# Nanobody mutations against a Pseudomonas integrase

The target is a tyrosine-type recombinase/integrase from Pseudomonas, possibly a single domain.

Target sequence: MPERDVLLLWLTHTTGLRVTELAQLEISNVLHPSGSVRSEVHLSSAITKGARARNVYLTHARCIDALKRWLDVRLQRGWGGGWI

Starting nanobody, numbered sequentially along the chain: QVQLQESGGGLVQAGGSLRLSCAASGHTDYIYVTGWFRQAPGKEREFVGAITKFYGSTSYADSVKDRFTISRDNAKNTVYLEMNNLKPEDTAVYYCAAVGLTRYGYRSPEAYNYWGQGTQVTVSS

Here is the predicted structure of the unmutated complex.
Amino acid sequence: MPERDVLLLWLTHTTGLRVTELAQLEISNVLHPSGSVRSEVHLSSAITKGARARNVYLTHARCIDALKRWLDVRLQRGWGGGWI
Amino acid sequence: QVQLQESGGGLVQAGGSLRLSCAASGHTDYIYVTGWFRQAPGKEREFVGAITKFYGSTSYADSVKDRFTISRDNAKNTVYLEMNNLKPEDTAVYYCAAVGLTRYGYRSPEAYNYWGQGTQVTVSS
Repeated sequence: MPERDVLLLWLTHTTGLRVTELAQLEISNVLHPSGSVRSEVHLSSAITKGARARNVYLTHARCIDALKRWLDVRLQRGWGGGWI
Repeated sequence: QVQLQESGGGLVQAGGSLRLSCAASGHTDYIYVTGWFRQAPGKEREFVGAITKFYGSTSYADSVKDRFTISRDNAKNTVYLEMNNLKPEDTAVYYCAAVGLTRYGYRSPEAYNYWGQGTQVTVSS
């Protein structure tokens, strides 16, 4: 799925997230309950696989755009639950 | 804190067309997805289609695909359901619904927090 692949590229490039950390994210980690995109994403120690919890920042416009496109693809596909 | 009001229902002959409107008011920034559902007498409420906030991506039930179109006018906080080539099977009360973030699939009524009152569509043969 090209929209997902583009998002993963932008996320890793702009935030330093590892692919294994991305696989653990939930949609609530990147969206506020209102549906807006969070600028600060908290990575718990469960996501970092026992490393220290840390925050990453989702502020690059291209990354935010890629996220929004992927979220719209999820609706078309009818998927629920985790976003990756 | 979101109110939804449907309009545009009525009686139409088979093969005809009708456009429903769903006007949203209140805290509309919280809406990520607006969905259309319908309920015929004695049946469960069923998904018709939905549209998203960011790029207006749409999804439709197979039974209405290629006949129904969902669009929006963000300046008016209004979502439309354009129904073409209507069949008697399309007779139902049509509801619009809205949600922000949900754990449910967006085709499920349980995903939606806000509901309109419904508008009757009757398709005569």

All structures and binding outcomes here are computed predictions, not measurements.

(1) The first candidate has leucine in place of Tyr30 and Tyr32 (CDR1) and glutamine in place of Arg103 (CDR3). The old residues graze target Ser34, Leu71 and Gly81, respectively. The mutations are expected to leave the complex about as strong, so the starting design remains the current lead. The pose shifts and the leucines meet target Ser34 and Leu75, but binder Ser57 loses its hydrogen bond to target Asp72. Gains and losses may cancel.

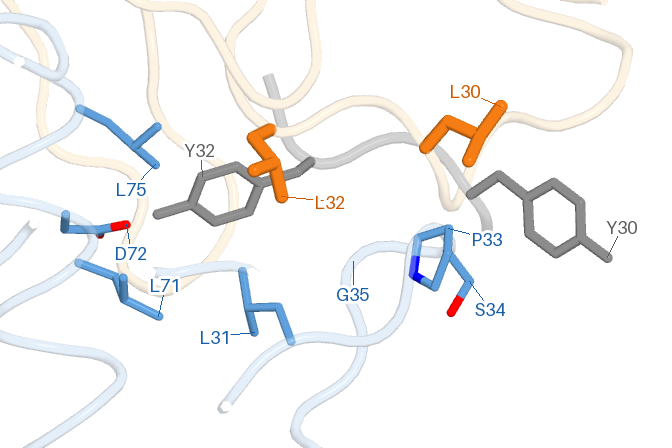
Leucine in place of Tyr30 and Tyr32 near target Pro33, Ser34 and Leu75, with old side chains gray, new ones orange and target residues blue. Dashes in these pictures mark polar contacts in a single prediction; some don't hold up in repeat predictions, and the text doesn't count them.

(2) Serine goes in place of Asp29 and tyrosine in place of Arg103, which only brush target Ser34 and Gly81, respectively. Per the model, binding moves sharply upward, and this candidate becomes the current lead. In a shifted pose, Ser29 rests on target Ser34, while Tyr103 lies against target Gly78 and bonds backbone to backbone with Gly80. Binder Tyr32 gains hydrogen bonds to the backbone of target His32 and Pro33. A closer grip on both target loops probably helps.

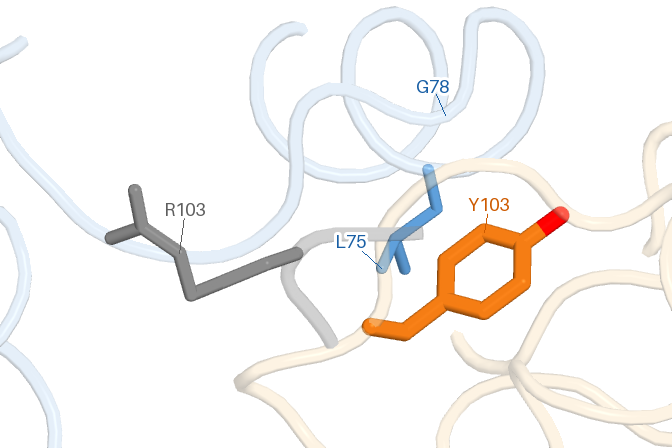
Tyrosine in place of Arg103 near target Leu75 and Gly78, with the old binder overlaid on the new pose.

(3) CDR2 receives tyrosine in place of Phe54 and asparagine in place of Tyr55. Both old rings lie along the target helix around Lys68 and Asp72, and Tyr55 hydrogen-bonds to target Asp65. The model suggests far lower affinity than the current lead's. No reliable pose emerges. The added hydroxyl may crowd the helix, or asparagine may be too short to reach Asp65.

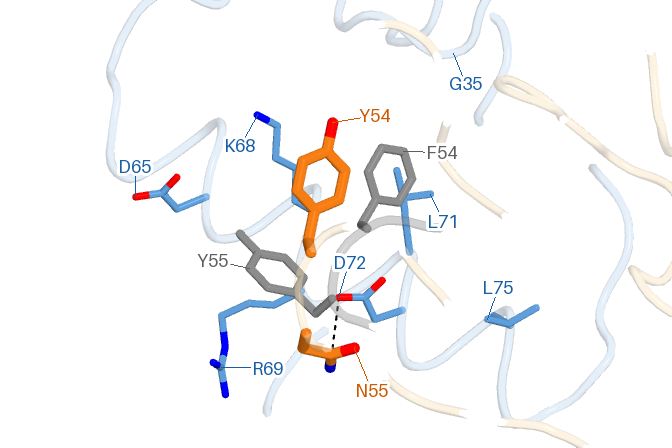
Tyrosine in place of Phe54 and asparagine in place of Tyr55 near target Asp65, Lys68 and Asp72.

(4) This candidate has phenylalanine in place of Tyr32, lysine in place of Ser57 and arginine in place of Tyr106. Tyr32 bonds to the target's His32–Gly35 loop, Ser57 bonds to target Asp72, and Tyr106 leans on target Gln76. With these mutations, predicted binding is stronger, giving a new lead. Phe32 gives up the hydrogen bonds but stays packed, Lys57 stretches across target Asp72, Val73 and Gln76, and Arg106 skims target Gly78. Lysine's length and positive charge may suit the acidic patch, though its contribution is not isolated.

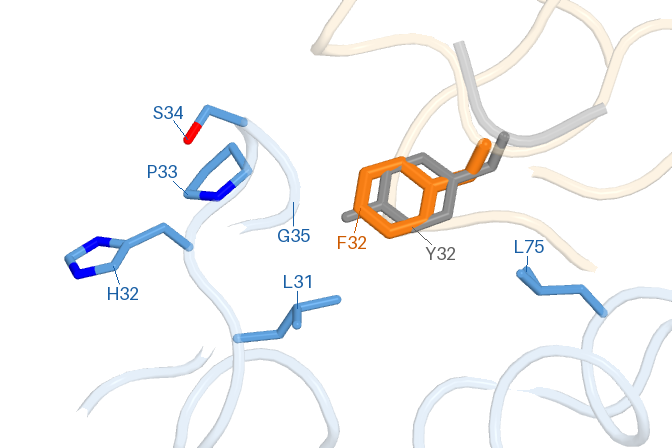
Phenylalanine in place of Tyr32 near target Leu31, Pro33 and Leu75.

(5) The mutations are asparagine in place of Tyr30, glutamate in place of Lys53 and arginine in place of Lys57. Tyr30 covers target Pro33 and Ser34, Lys53 is just within reach of target Asp72, and Lys57 lies against it. Predicted binding drops steeply. The model cannot place this candidate with confidence. Repulsion between Glu53 and target Asp72 is one plausible cause, and loss of the ring beside Pro33 is another.

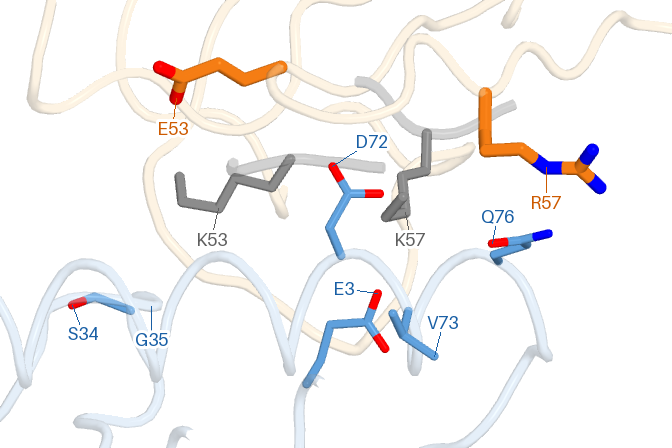
Arginine in place of Lys57 and glutamate in place of Lys53 near target Asp72, Val73 and Gln76.

(6) Valine goes in place of Phe32, aspartate in place of Phe54 and leucine in place of Ser59. Phe32 contacts target Leu31, Pro33 and Leu75, Phe54 contacts target Gly35, Lys68 and Asp72, and Ser59 grazes target Gln76. According to the prediction, this candidate binds far worse than the current lead. Its pose is uncertain. Removing both rings probably strips away nonpolar contact, and Asp54 would put like charge beside target Asp72.

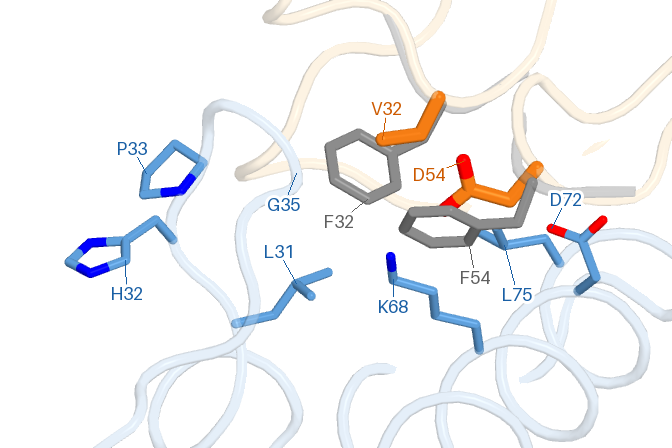
Valine in place of Phe32 and aspartate in place of Phe54 near target Pro33, Lys68 and Asp72, overlaid on the earlier pose.

(7) This candidate has leucine in place of Phe54, which sits against the target helix, and phenylalanine in place of Leu101, which touches target Ile27 and Leu31. The pair is expected to weaken the complex greatly. No dependable pose results. Both mutations stay nonpolar, so shape may matter: leucine lacks the flat ring, and phenylalanine may be too bulky at 101.

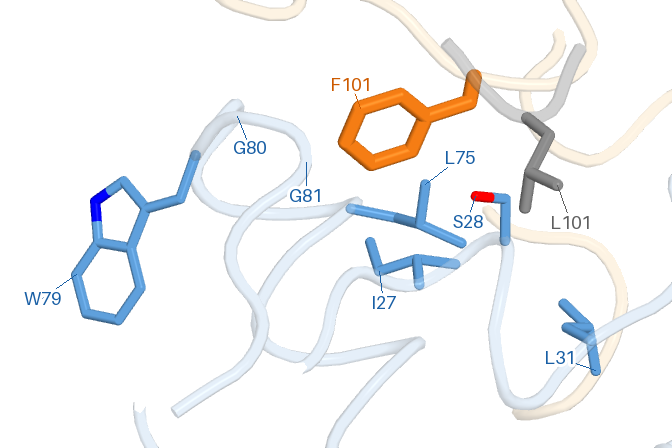
Phenylalanine in place of Leu101 near target Ile27, Leu31 and Gly80, overlaid on the earlier pose.

(8) Valine goes in place of both Tyr30 and Tyr103, and tryptophan in place of Arg106. Tyr30 rests on target Pro33 and Ser34, Tyr103 on target Gly78, and Arg106 only skims Gly78. Per the model, binding moves far downward. Trp106 gains a hydrogen bond to the backbone of target Leu75, and Val103 has a backbone bond to target Gly80. However, binder Val30 and Phe32 both lose target Pro33, which may outweigh the gains.

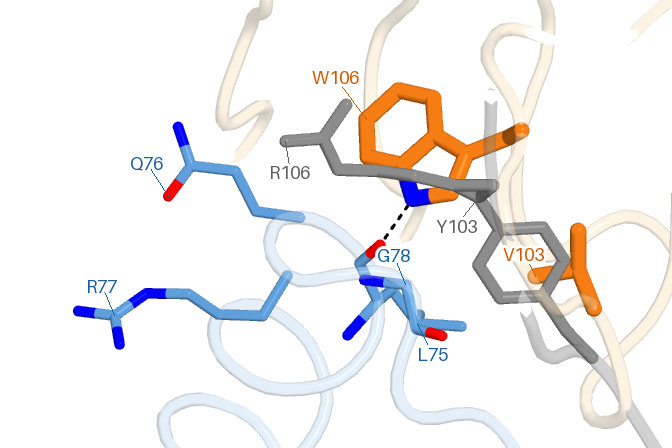
Valine in place of Tyr103 and tryptophan in place of Arg106 near target Leu75, Gln76 and Gly78.

(9) Tyrosine returns in place of Phe32, which packs on target Leu31, Pro33 and Leu75. Asparagine goes in place of Thr58, whose backbone bonds to target Gln76. The model suggests that affinity stays about where it was, and the lead is unchanged. Tyr32 regains its hydrogen bonds to the target loop, and Asn58 keeps the backbone bond. The hydroxyl's new bonds may merely replace bonds to water.

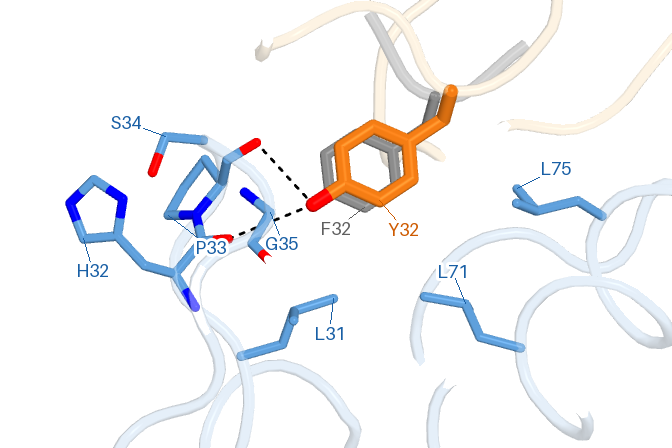
Tyrosine in place of Phe32 near target His32, Pro33 and Gly35.

(10) The candidate carries tyrosine in place of Ser29 and isoleucine in place of Arg106. Ser29 lightly touches target Pro33 to Gly35, and Arg106 target Gly78. With these mutations, modelled binding is much weaker than for the current lead. No credible pose is found, and the slight original contacts do not explain why.

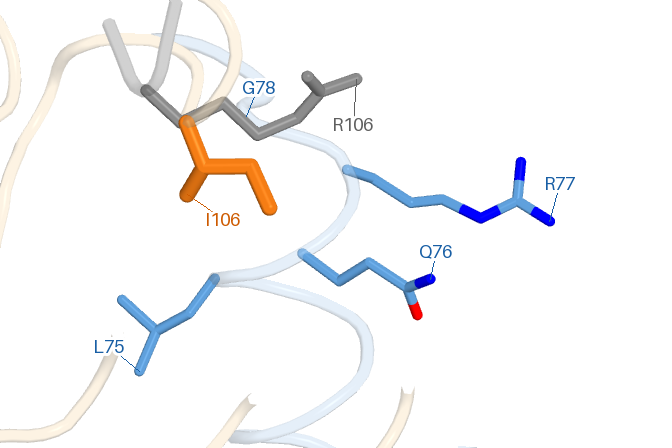
Isoleucine in place of Arg106 near target Leu75, Gln76 and Gly78.

(11) Arginine goes in place of Tyr30, which covers target Pro33 and Ser34. Aspartate goes in place of Tyr55, which bonds to target Asp65 and lies on Lys68 and Arg69. Predicted binding falls heavily. The complex has no well-defined pose. Aspartate cannot normally donate a hydrogen bond to Asp65 and would likely repel it, although the loss of Tyr30 may also matter.

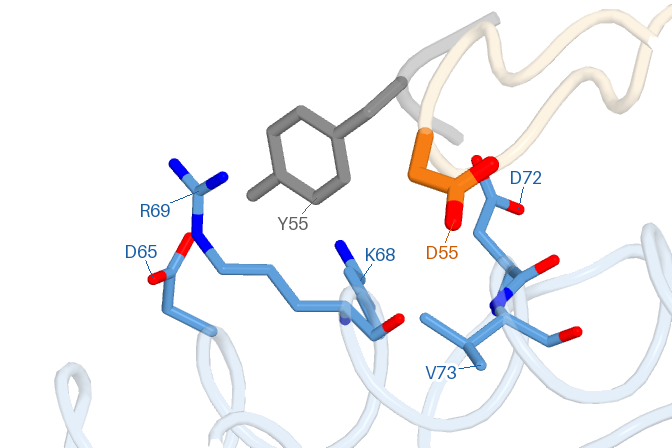
Aspartate in place of Tyr55 near target Asp65, Lys68 and Arg69, overlaid on the earlier pose.

(12) This candidate has tyrosine in place of Phe32, histidine in place of Tyr55 and glycine in place of Tyr104. Phe32 lies against target Pro33 and Leu75, Tyr55 bonds to target Asp65, and Tyr104 rests on target Gly80. According to the prediction, it binds better and becomes the current lead. His55 preserves the tyrosine's contacts, Tyr32 bonds to the target loop, and Gly104 pairs its backbone with target Gly78. Since Tyr32 brings no gain in candidate 9, the benefit more likely involves the compact histidine or glycine's freedom to approach the target backbone.

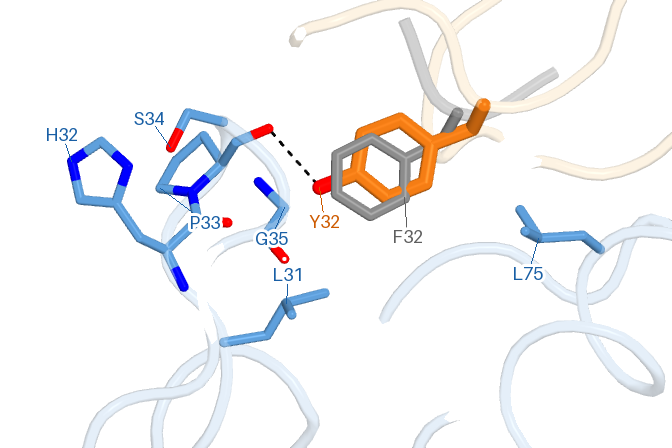
Tyrosine in place of Phe32 near target Leu31, His32, Pro33 and Gly35.

(13) The mutations are lysine in place of Phe54, tyrosine in place of His55 and serine in place of Leu101. Phe54 now contacts target Leu31, Gly35, Lys68, Leu71, Asp72 and Leu75, His55 bonds to target Asp65, and Leu101 covers target Gly80 and Gly81. The set is expected to weaken the complex severely. The model settles on no pose. Earlier leads tolerate Tyr55, so the lost nonpolar side chains at 54 and 101 are likelier causes.

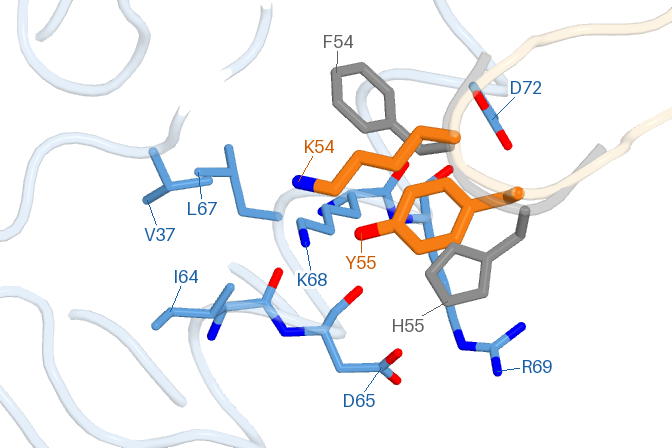
Lysine in place of Phe54 and tyrosine in place of His55 near target Asp65, Lys68 and Asp72, overlaid on the earlier pose.

(14) Tryptophan goes in place of Phe54, asparagine in place of Tyr103 and proline in place of Arg106. Phe54 bridges the target's Leu31–Gly35 loop and helix, Tyr103 bonds to the backbone of target Trp79 and Gly81, and Arg106 to that of Leu75. Per the model, binding moves downward. Asn103 bonds to target Gly80 and Gly81, but Pro106 loses the Leu75 bond and Trp54 loses target Gly35 and Leu75. Binder Tyr32 also parts from target His32 and Pro33, perhaps displaced by the larger ring.

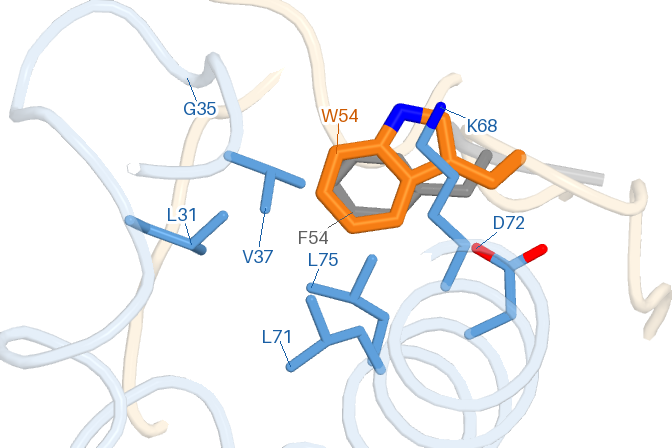
Tryptophan in place of Phe54 near target Leu31, Lys68, Leu71 and Asp72.

(15) CDR3 receives valine in place of Leu101, phenylalanine in place of Tyr103 and threonine in place of Gly104. Leu101 packs against the target's Gly78–Gly81 loop, and the other two hydrogen-bond to its backbone. The model suggests lower affinity than the current lead's. Those bonds disappear, Val101 barely reaches the loop, and Phe103 contacts target Leu75 instead. Binder Arg106 also loses target Leu75 and Gln76. The loop seems to favor polar backbone contacts, which nonpolar packing does not replace here.

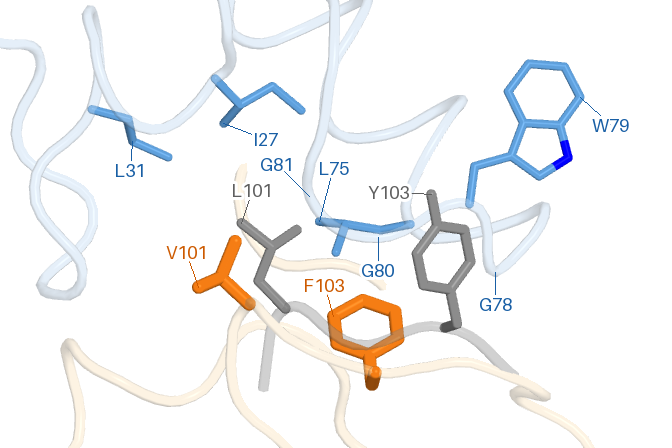
Phenylalanine in place of Tyr103 and valine in place of Leu101 near target Leu75, Trp79 and Gly80.

(16) This candidate has glutamate in place of Ser29, which rests on target Ser34, and asparagine in place of Tyr103, which bonds to the backbone of target Trp79 and Gly81. With these mutations, predicted binding is stronger, and the candidate takes the lead. Glu29 keeps the Ser34 contact, while Asn103 and the backbone of binder Thr102 both bond to target Gly80. The small amide may let CDR3 settle closer, which suggests that the other mutations account for candidate 14's decline.

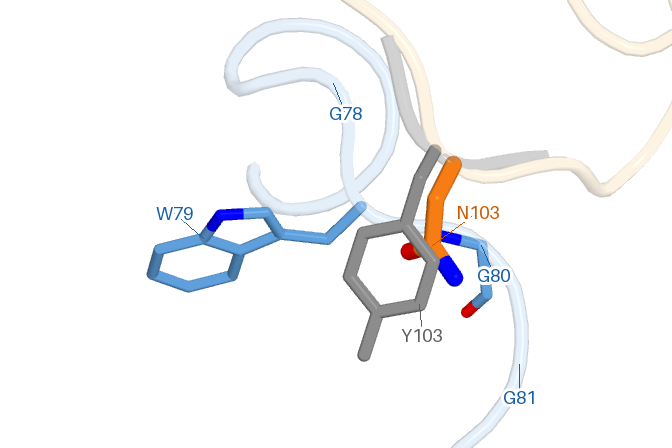
Asparagine in place of Tyr103 near target Gly78, Trp79, Gly80 and Gly81.

(17) CDR2 receives arginine in place of Gly56, alanine in place of Thr58 and glutamate in place of Ser59. The backbones of Gly56 and Thr58 bond to target Asp72 and Gln76, respectively, and Ser59 grazes Gln76. Predicted binding goes far down. No trustworthy pose remains. A side chain at 56 may distort the turn that presents the binder's backbone to Asp72, though the mutations cannot be separated.

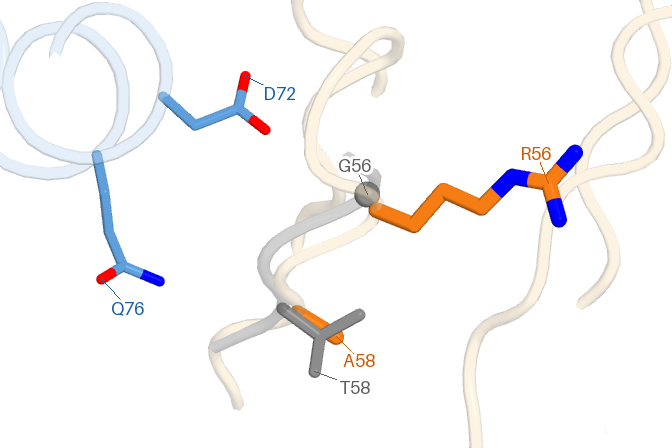
Arginine in place of Gly56 and alanine in place of Thr58 near target Asp72 and Gln76, overlaid on the earlier pose.

(18) Leucine goes in place of Tyr30 and Lys53, and isoleucine in place of Phe54. Tyr30 covers target Pro33 and Ser34, Lys53 brushes target Asp72, and Phe54 packs between target Leu31 and the helix. According to the prediction, this candidate binds far worse than the current lead. Its placement is unresolved. As in candidate 7, a branched side chain may be a poor substitute for the ring at 54.

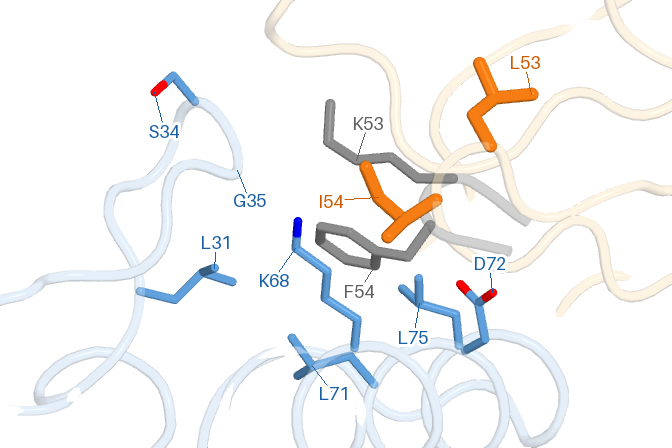
Isoleucine in place of Phe54 and leucine in place of Lys53 near target Leu31, Leu71 and Asp72, overlaid on the earlier pose.

Candidate 16 is the best design overall, with a confidently modelled interface and far stronger predicted binding than the start. It differs from the start at Glu29, His55, Lys57, Asn103, Gly104 and Arg106.

Final sequence: QVQLQESGGGLVQAGGSLRLSCAASGHTEYIYVTGWFRQAPGKEREFVGAITKFHGKTSYADSVKDRFTISRDNAKNTVYLEMNNLKPEDTAVYYCAAVGLTNGGRRSPEAYNYWGQGTQVTVSS

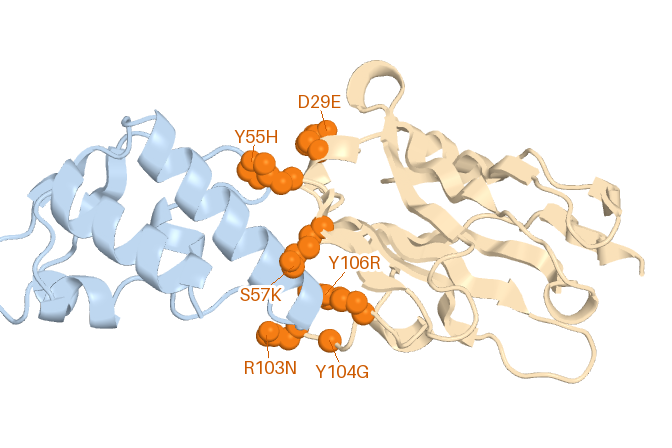
The final complex, with the target pale blue, the binder pale orange and side chains that differ from the start as orange spheres.

The predictions favor a binder that grips the target's Asp65–Gln76 helix and two nearby loops, although every mutation is tested in combination and individual roles are inferred. At the helix, they favor phenylalanine at binder position 54, since every candidate replacing it fares worse. They also favor a hydrogen-bonding ring at 55 for target Asp65, lysine at 57 beside target Asp72, and glycine at 56 within a CDR2 backbone that bonds to Asp72 and Gln76.

Against the target's Leu31–Gly35 loop, the predictions favor tyrosine at binder position 30 and tyrosine or phenylalanine at 32, both covering target Pro33. Against the Gly78–Gly81 loop, they favor leucine at 101, asparagine at 103, glycine at 104 and arginine at 106, largely engaging the target's backbone. They disfavor acidic residues at binder positions 53 to 55, a smaller or larger side chain at 54, and mutations that cost CDR3 its hydrogen bonds to the target.